# Designing a minibinder against a DUF4286 family protein

The target was a DUF4286 family protein from a Flavobacteriales bacterium.

Target sequence: MIVYNVSCSVDKSIIKDWLKWIIENHIPEILSCSRFIEAKIYRVVSSKENDITYAIAYKCHNIKDLHHYQANFALDLQKKHLDKFGEKVFCFRTVLEEINIKK

Starting binder: GKYRVVFNEPNFINYGFFPELSEEDLKELAEQVAKLIELEGKSFGSIILYFKDKLFKMNYYVRKKGDEYIAYIIEAFIVD

This is the structural model for those sequences.
Amino acid sequence: MIVYNVSCSVDKSIIKDWLKWIIENHIPEILSCSRFIEAKIYRVVSSKENDITYAIAYKCHNIKDLHHYQANFALDLQKKHLDKFGEKVFCFRTVLEEINIKK
Amino acid sequence: GKYRVVFNEPNFINYGFFPELSEEDLKELAEQVAKLIELEGKSFGSIILYFKDKLFKMNYYVRKKGDEYIAYIIEAFIVD
């Protein structure tokens, strides 16, 4: 399994609007056009009051499914996010391979 | 030129698919990407380039900071 993790540092002034849009619009749109089989969103627990970070983990079966999303849909969806929130949200992406730990 | 490229820090983690790239290679890549984005003249878009026998696609946006333009790389990946 492959996890496409998008970590977003969110300006304090837009957290409520960003979360609402991410959960109600953006994540559903990504799931609908892609081969991701699920998405989970996490808030990074931090001692810093102004360190507001969320991680959105999109799961798919293999790297080819991720590449299909990146090649066909990612640019347009990244533009929608940038147009709406601009530089008040800073995101970075990591690609993770799930390692089975069950015996 | 008047463009400078910033790989937002986790984009280098995504370059884990390219373990053969040295720091000097990344500097050269950034310089080539800056020239291509400057030639396009867009504030948002995608570029494709060959580097070290691989075809890269990079999504970016551009902001003016003082007298320079900074191109932020949203995501970079290899095109199969």

Nothing was measured: all structures and effects on binding were predicted by a model.

## Trial 1

Following the binder mutations Glu9→Arg, Asn14→Arg and Glu75→Phe, predicted binding was worse than for the starting design, which remained the running best. No reliable pose emerged. Binder positions 9 and 14 had contributed little contact, but Glu75, on strand 4, had hydrogen-bonded to target Tyr4, Gln70 and Gln78 and rested against Arg93. Phenylalanine cannot make those bonds, a plausible cause of the decline.

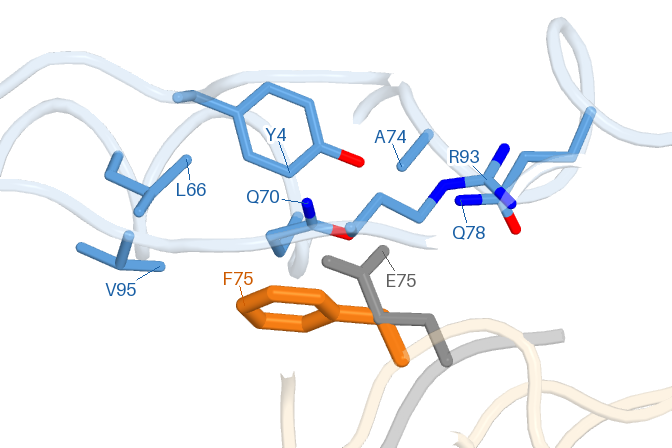
Glu75→Phe near target Tyr4, Gln70, Gln78 and Arg93, with the old side chain gray, the new one orange and target residues blue. Here and below, any dashes link polar atoms that lie close in one sampled model; only those that persist from model to model count as bonds in the text.

## Trial 2

Swapping in Phe17→Leu and Ile74→Glu left a weaker predicted binder. The shortened loop residue 17 lost touch with target Val95. On strand 4, Glu74 still met target Gln78 and added a salt bridge to Arg93. Burying a charge costs favorable interactions with water, which may have outweighed the new pairing.

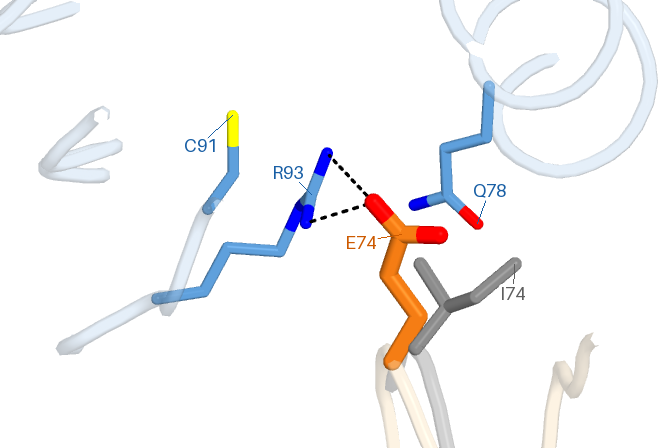
Ile74→Glu beside target Gln78 and Arg93.

## Trial 3

After Pro10→Met and Asn11→Val, both in helix 1, computed binding was about unchanged, and neither was kept. Methionine lay against target Phe92 as proline had, while position 11 stayed out of contact.

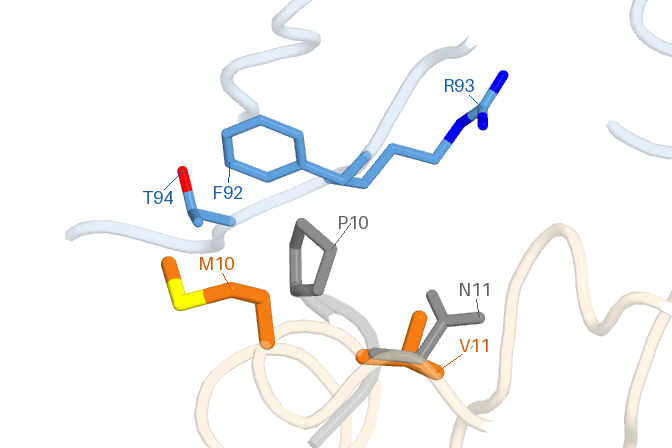
Pro10→Met and Asn11→Val near target Phe92, Arg93 and Thr94.

## Trial 4

Glu9→Asp with Ile74→Val seemed to hurt predicted binding, and the complex could not be placed reliably. Binder Glu9 had only grazed target Phe92, whereas Ile74 had nestled against Gln78. Each mutation removed one carbon, and thinner packing at position 74 was a possible explanation.

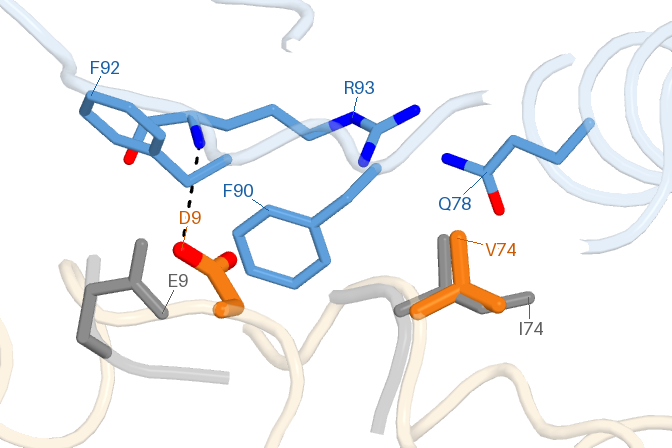
Ile74→Val and Glu9→Asp with target Gln78, Phe92 and Arg93.

## Trial 5

Asn8→Leu and Val33→Ala were modeled together and appeared to leave binding unaffected, so the starting design stood. Hydrophobic Leu8, in a loop, settled against target Phe90, which asparagine had only brushed. Position 33, in helix 2, made no lasting contact.

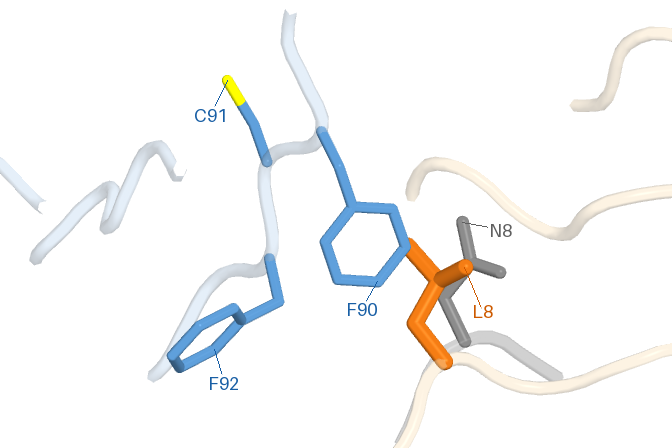
Asn8→Leu beside target Phe90, Cys91 and Phe92.

## Trial 6

When Pro10→Gln and Tyr72→Arg were modeled, the complex was stabilized, and this design became the running best. Gln10 maintained the contact with target Phe92. On strand 4, where tyrosine had been unengaged, Arg72 formed a salt bridge with target Glu87 and leaned on Phe90. Binder Tyr61 gained a hydrogen bond to Glu87, while binder Arg63 gave up its bridge to it. This reorganization around the acidic side chain probably helped, though neither mutation was tested alone.

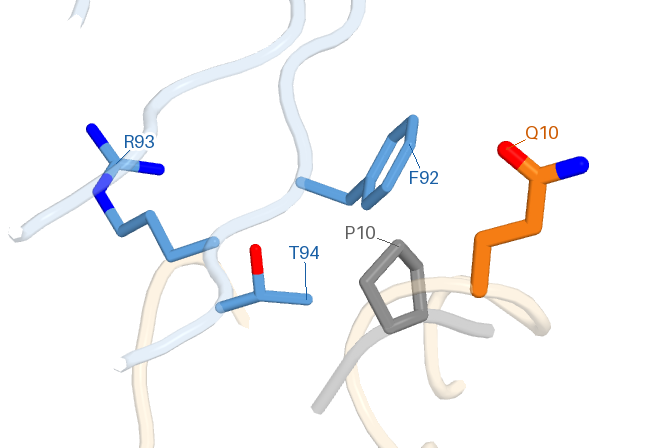
Pro10→Gln near target Phe92, Arg93 and Thr94.

## Trial 7

Following Tyr61→Glu and Glu75→Arg, the target was predicted to be bound far worse than by the running best, with no dependable pose. Tyr61, on strand 3, had covered target Leu82 and hydrogen-bonded to Glu87, which a glutamate could repel. Likewise, Arg75 would bring positive charge toward target Arg93 and disturb the bonds to Tyr4, Gln70 and Gln78.

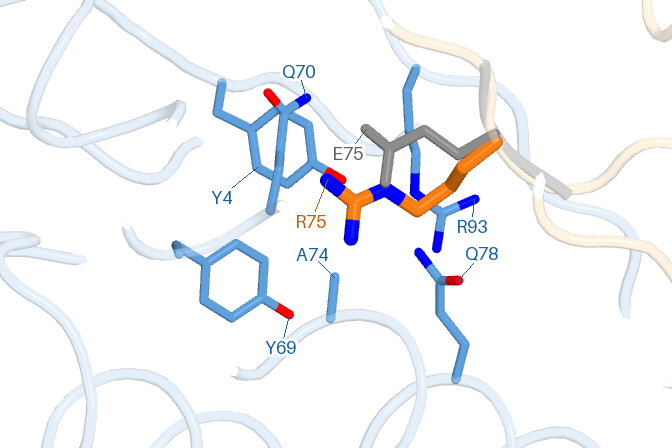
Glu75→Arg, laid onto the earlier design's pose, with target Tyr4, Gln70, Gln78 and Arg93.

## Trial 8

Introducing Lys57→Arg and Arg72→Gly gave a much weaker predicted binder. Position 57, on strand 3, skimmed target Ala71 either way. Gly72 lost the contacts with target Glu87 and Phe90, and binder Tyr61 also let go of Glu87. Binder Arg63 resumed its salt bridge, apparently without compensating. Glycine's flexibility may also have loosened the strand.

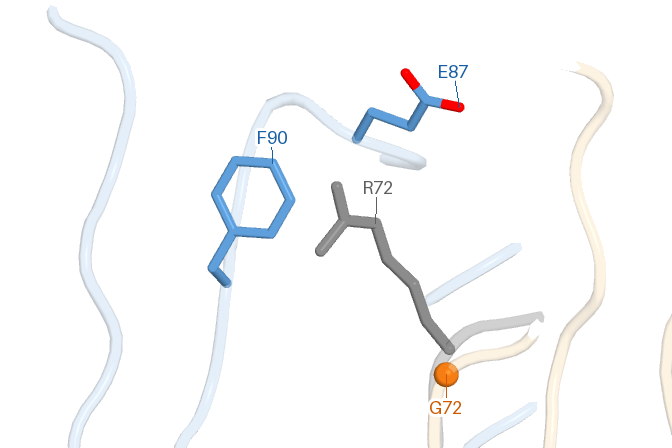
Arg72→Gly beside target Glu87 and Phe90.

## Trial 9

With Tyr15→Val and Ser46→Val, computed binding was reduced. Position 15, in helix 1, lost contact with target Val95, while Val46, on strand 2, touched Leu75 as serine had. Elsewhere, binder Arg63 reached target Leu82, but binder Asp80 lost its hydrogen bond to His67, which may have contributed to the decline.

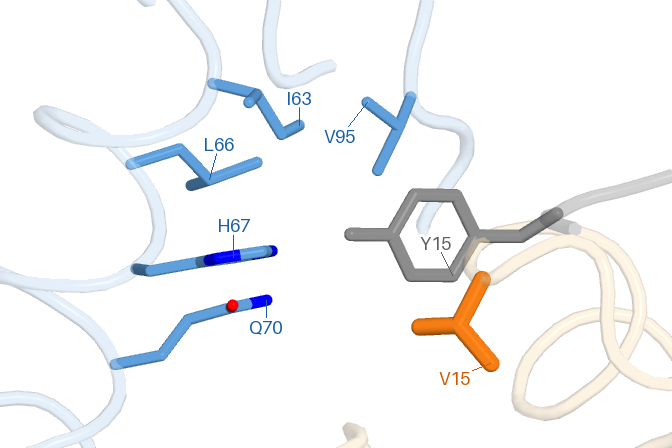
Tyr15→Val near target His67, Gln70 and Val95.

## Trial 10

Gln10→Phe with Ile48→Thr seemed to help predicted binding, and both entered the running best. Phe10 sat against target Phe92, offering an aromatic partner, while position 48, on strand 2, remained off the interface. Binder Glu75 lost its close packing with target Gln70. The contacts did not clearly explain the gain.

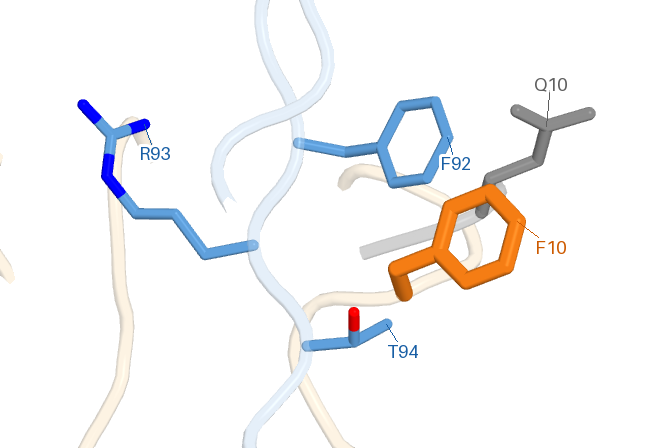
Gln10→Phe near target Phe92, Arg93 and Thr94.

## Trial 11

Phe10→Gln, Tyr15→Ile and Ile78→Leu were modeled together and appeared to enhance binding, so all were carried forward. The restored Gln10 still met target Phe92, suggesting that an aromatic ring was unnecessary there. Ile15 dropped tyrosine's faint contact with target Gln70, and position 78, on strand 4, stayed uninvolved. Binder Asn14 lost contacts with target Thr94 and Val95. These changes offered no evident reason for the improvement.

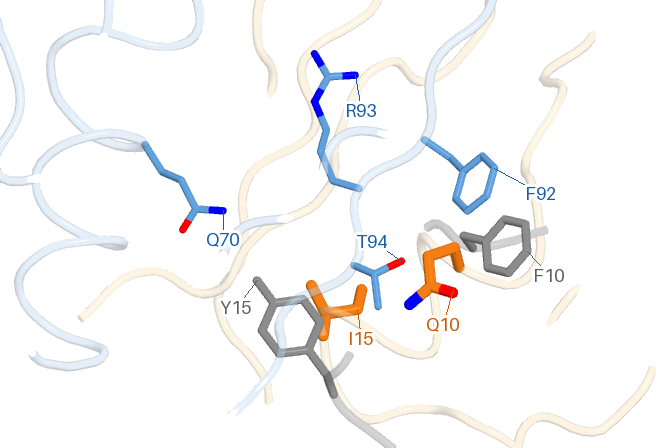
Phe10→Gln and Tyr15→Ile with target Gln70 and Phe92.

## Trial 12

When Asn14→Ser, Ile74→Lys and Glu75→Gln were modeled, the complex was greatly destabilized and its pose became uncertain. Binder Asn14 had hydrogen-bonded to the backbone of target Arg93, and Ile74 had made a backbone hydrogen bond with the same residue. Serine might fall short of that reach. Adding a positive charge at 74 while neutralizing 75 probably also made strand 4 a poor neighbor for the arginine.

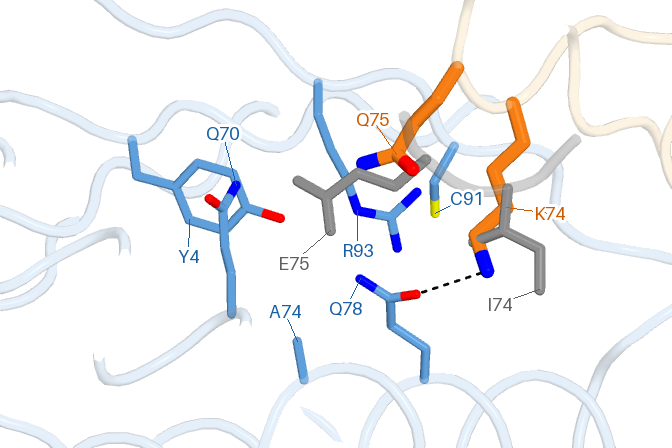
Glu75→Gln and Ile74→Lys with target Tyr4, Gln70, Gln78 and Arg93.

## Trial 13

Following Tyr61→His, Glu75→Asp and Asp80→Glu, predicted binding fell far below that of the running best. His61 kept target Leu82 but lost Glu87. The shorter Asp75 bonded to target Tyr4 and Gln78 but missed Gln70, and the longer Glu80, in a loop, gave up the hydrogen bond to His67. Binder Asn14 and Arg72 also lost their bonds to target Arg93 and Glu87, respectively. Side-chain length apparently mattered even where charge was preserved.

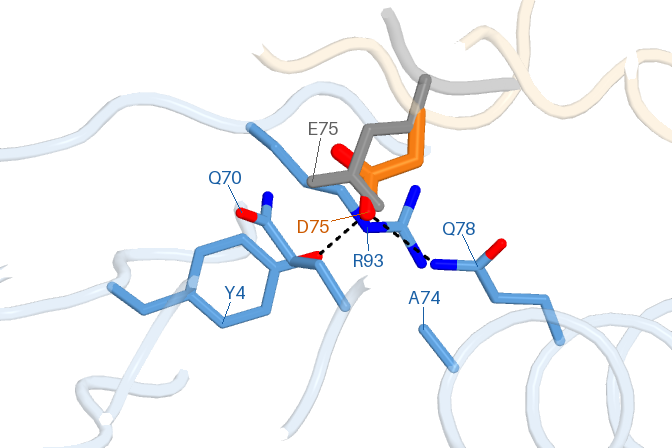
Glu75→Asp near target Tyr4, Gln70, Gln78 and Arg93.

## Trial 14

Swapping in Asn14→Val and Phe44→Ser left a far weaker predicted binder, lacking a credible pose. Phe44, on strand 2, had spanned target Leu75, Gln78, Lys79 and Leu82, a largely hydrophobic helix surface that a small, polar serine could hardly cover. Valine's side chain also could not replace Asn14's hydrogen bond to the target Arg93 backbone.

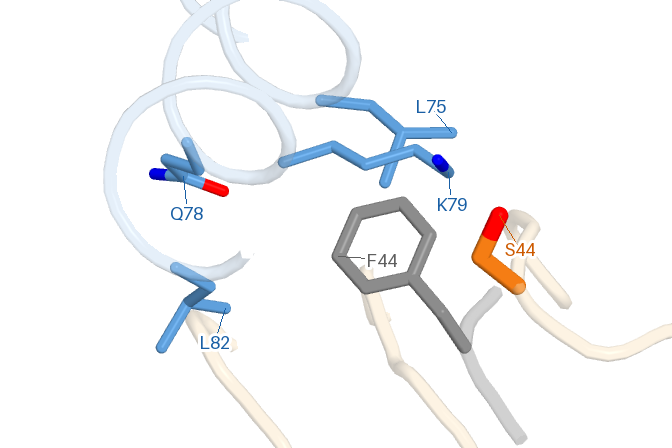
Phe44→Ser facing target Leu75, Gln78, Lys79 and Leu82.

## Trial 15

After Phe17→Asp, Gln32→Ile and Tyr50→Thr, computed binding was reduced. None of these positions (in a loop, helix 2 and strand 2, respectively) steadily contacted the target before or after. Binder Phe44 nevertheless slipped away from target Gln78, suggesting an indirect effect through the binder's fold.

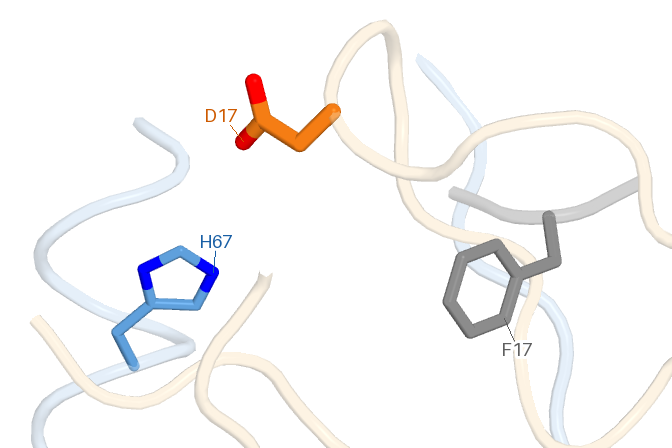
Phe17→Asp, with the old binder laid onto the new pose, near target His67.

## Trial 16

Met58→Leu with Asp80→Asn seemed to hurt predicted binding. Position 58, on strand 3, stayed clear of the target. Asp80 had hydrogen-bonded to target His67, which asparagine merely grazed. A carboxylate is the stronger hydrogen-bond acceptor and may have suited the histidine better.

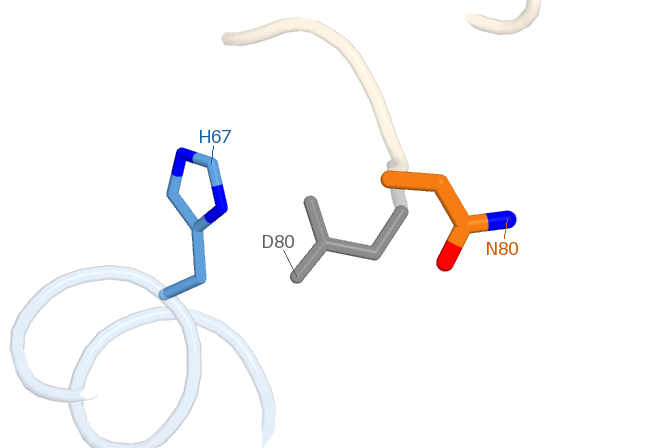
Asp80→Asn beside target His67.

## Trial 17

Phe17→Asp and Lys54→Leu were modeled together and appeared to impair binding. Neither the loop position nor position 54, on strand 3, held any target contact. Yet binder Asn14 lost its bond to target Arg93, and Phe44 again left Gln78. Every replacement of Phe17 accompanied a decline, so its ring may have supported the binder's shape.

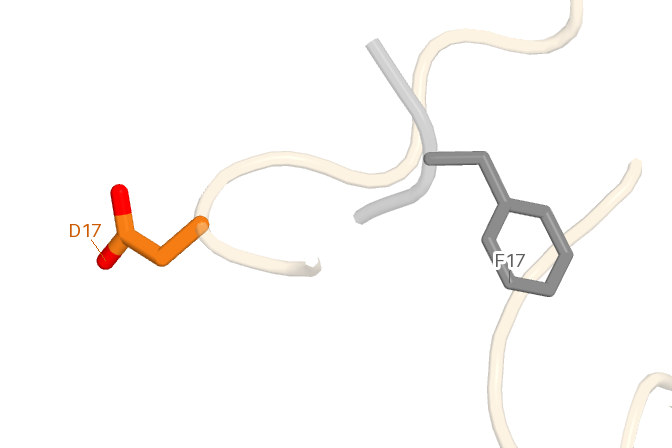
Phe17→Asp, with the old binder laid onto the new pose and no target residue close enough to draw.

## What the predictions favored

The best design overall came from trial 11 and carried Pro10→Gln, Tyr15→Ile, Ile48→Thr, Tyr72→Arg and Ile78→Leu. It had a confidently modeled interface and was predicted to bind far better than the start.

Final binder: GKYRVVFNEQNFINIGFFPELSEEDLKELAEQVAKLIELEGKSFGSITLYFKDKLFKMNYYVRKKGDEYIARIIEAFLVD

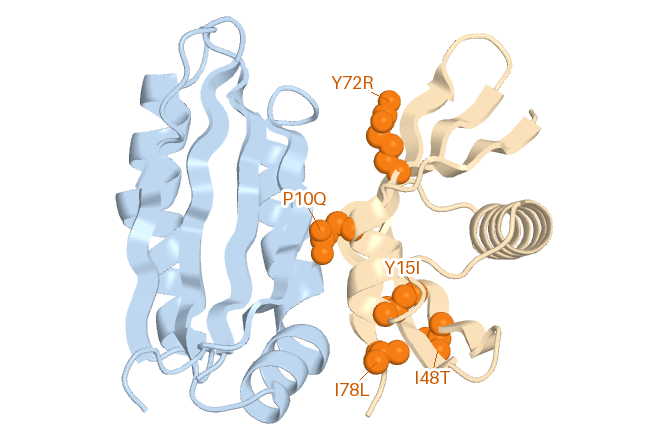
The whole final complex, with the target pale blue, the binder pale orange and side chains that differ from the start as orange spheres.

Because mutations always came in groups, preferences at single positions remained inferences. The predictions favored a large hydrophobic side chain at binder position 44, covering target Leu75 and Leu82, and a glutamate at 75, long enough to bond with target Tyr4, Gln70 and Gln78. Around these, binder Ile74 and Asn59 met target Gln78, Ser46 touched Leu75, and Phe77 rested on Gln70.

Toward the edges, the models preferred binder Tyr61 and Arg72 facing target Glu87, Asp80 facing His67, and Asn14 reaching the Arg93 backbone. Binder position 10 maintained contact with target Phe92 through varied side chains.

The predictions argued against negative charge near target Glu87, positive charge near Arg93, shrinking binder residues 44 or 72, and replacing Phe17, Ile74 or Glu75. Even conservative substitutions in the polar contacts accompanied weaker predicted binding.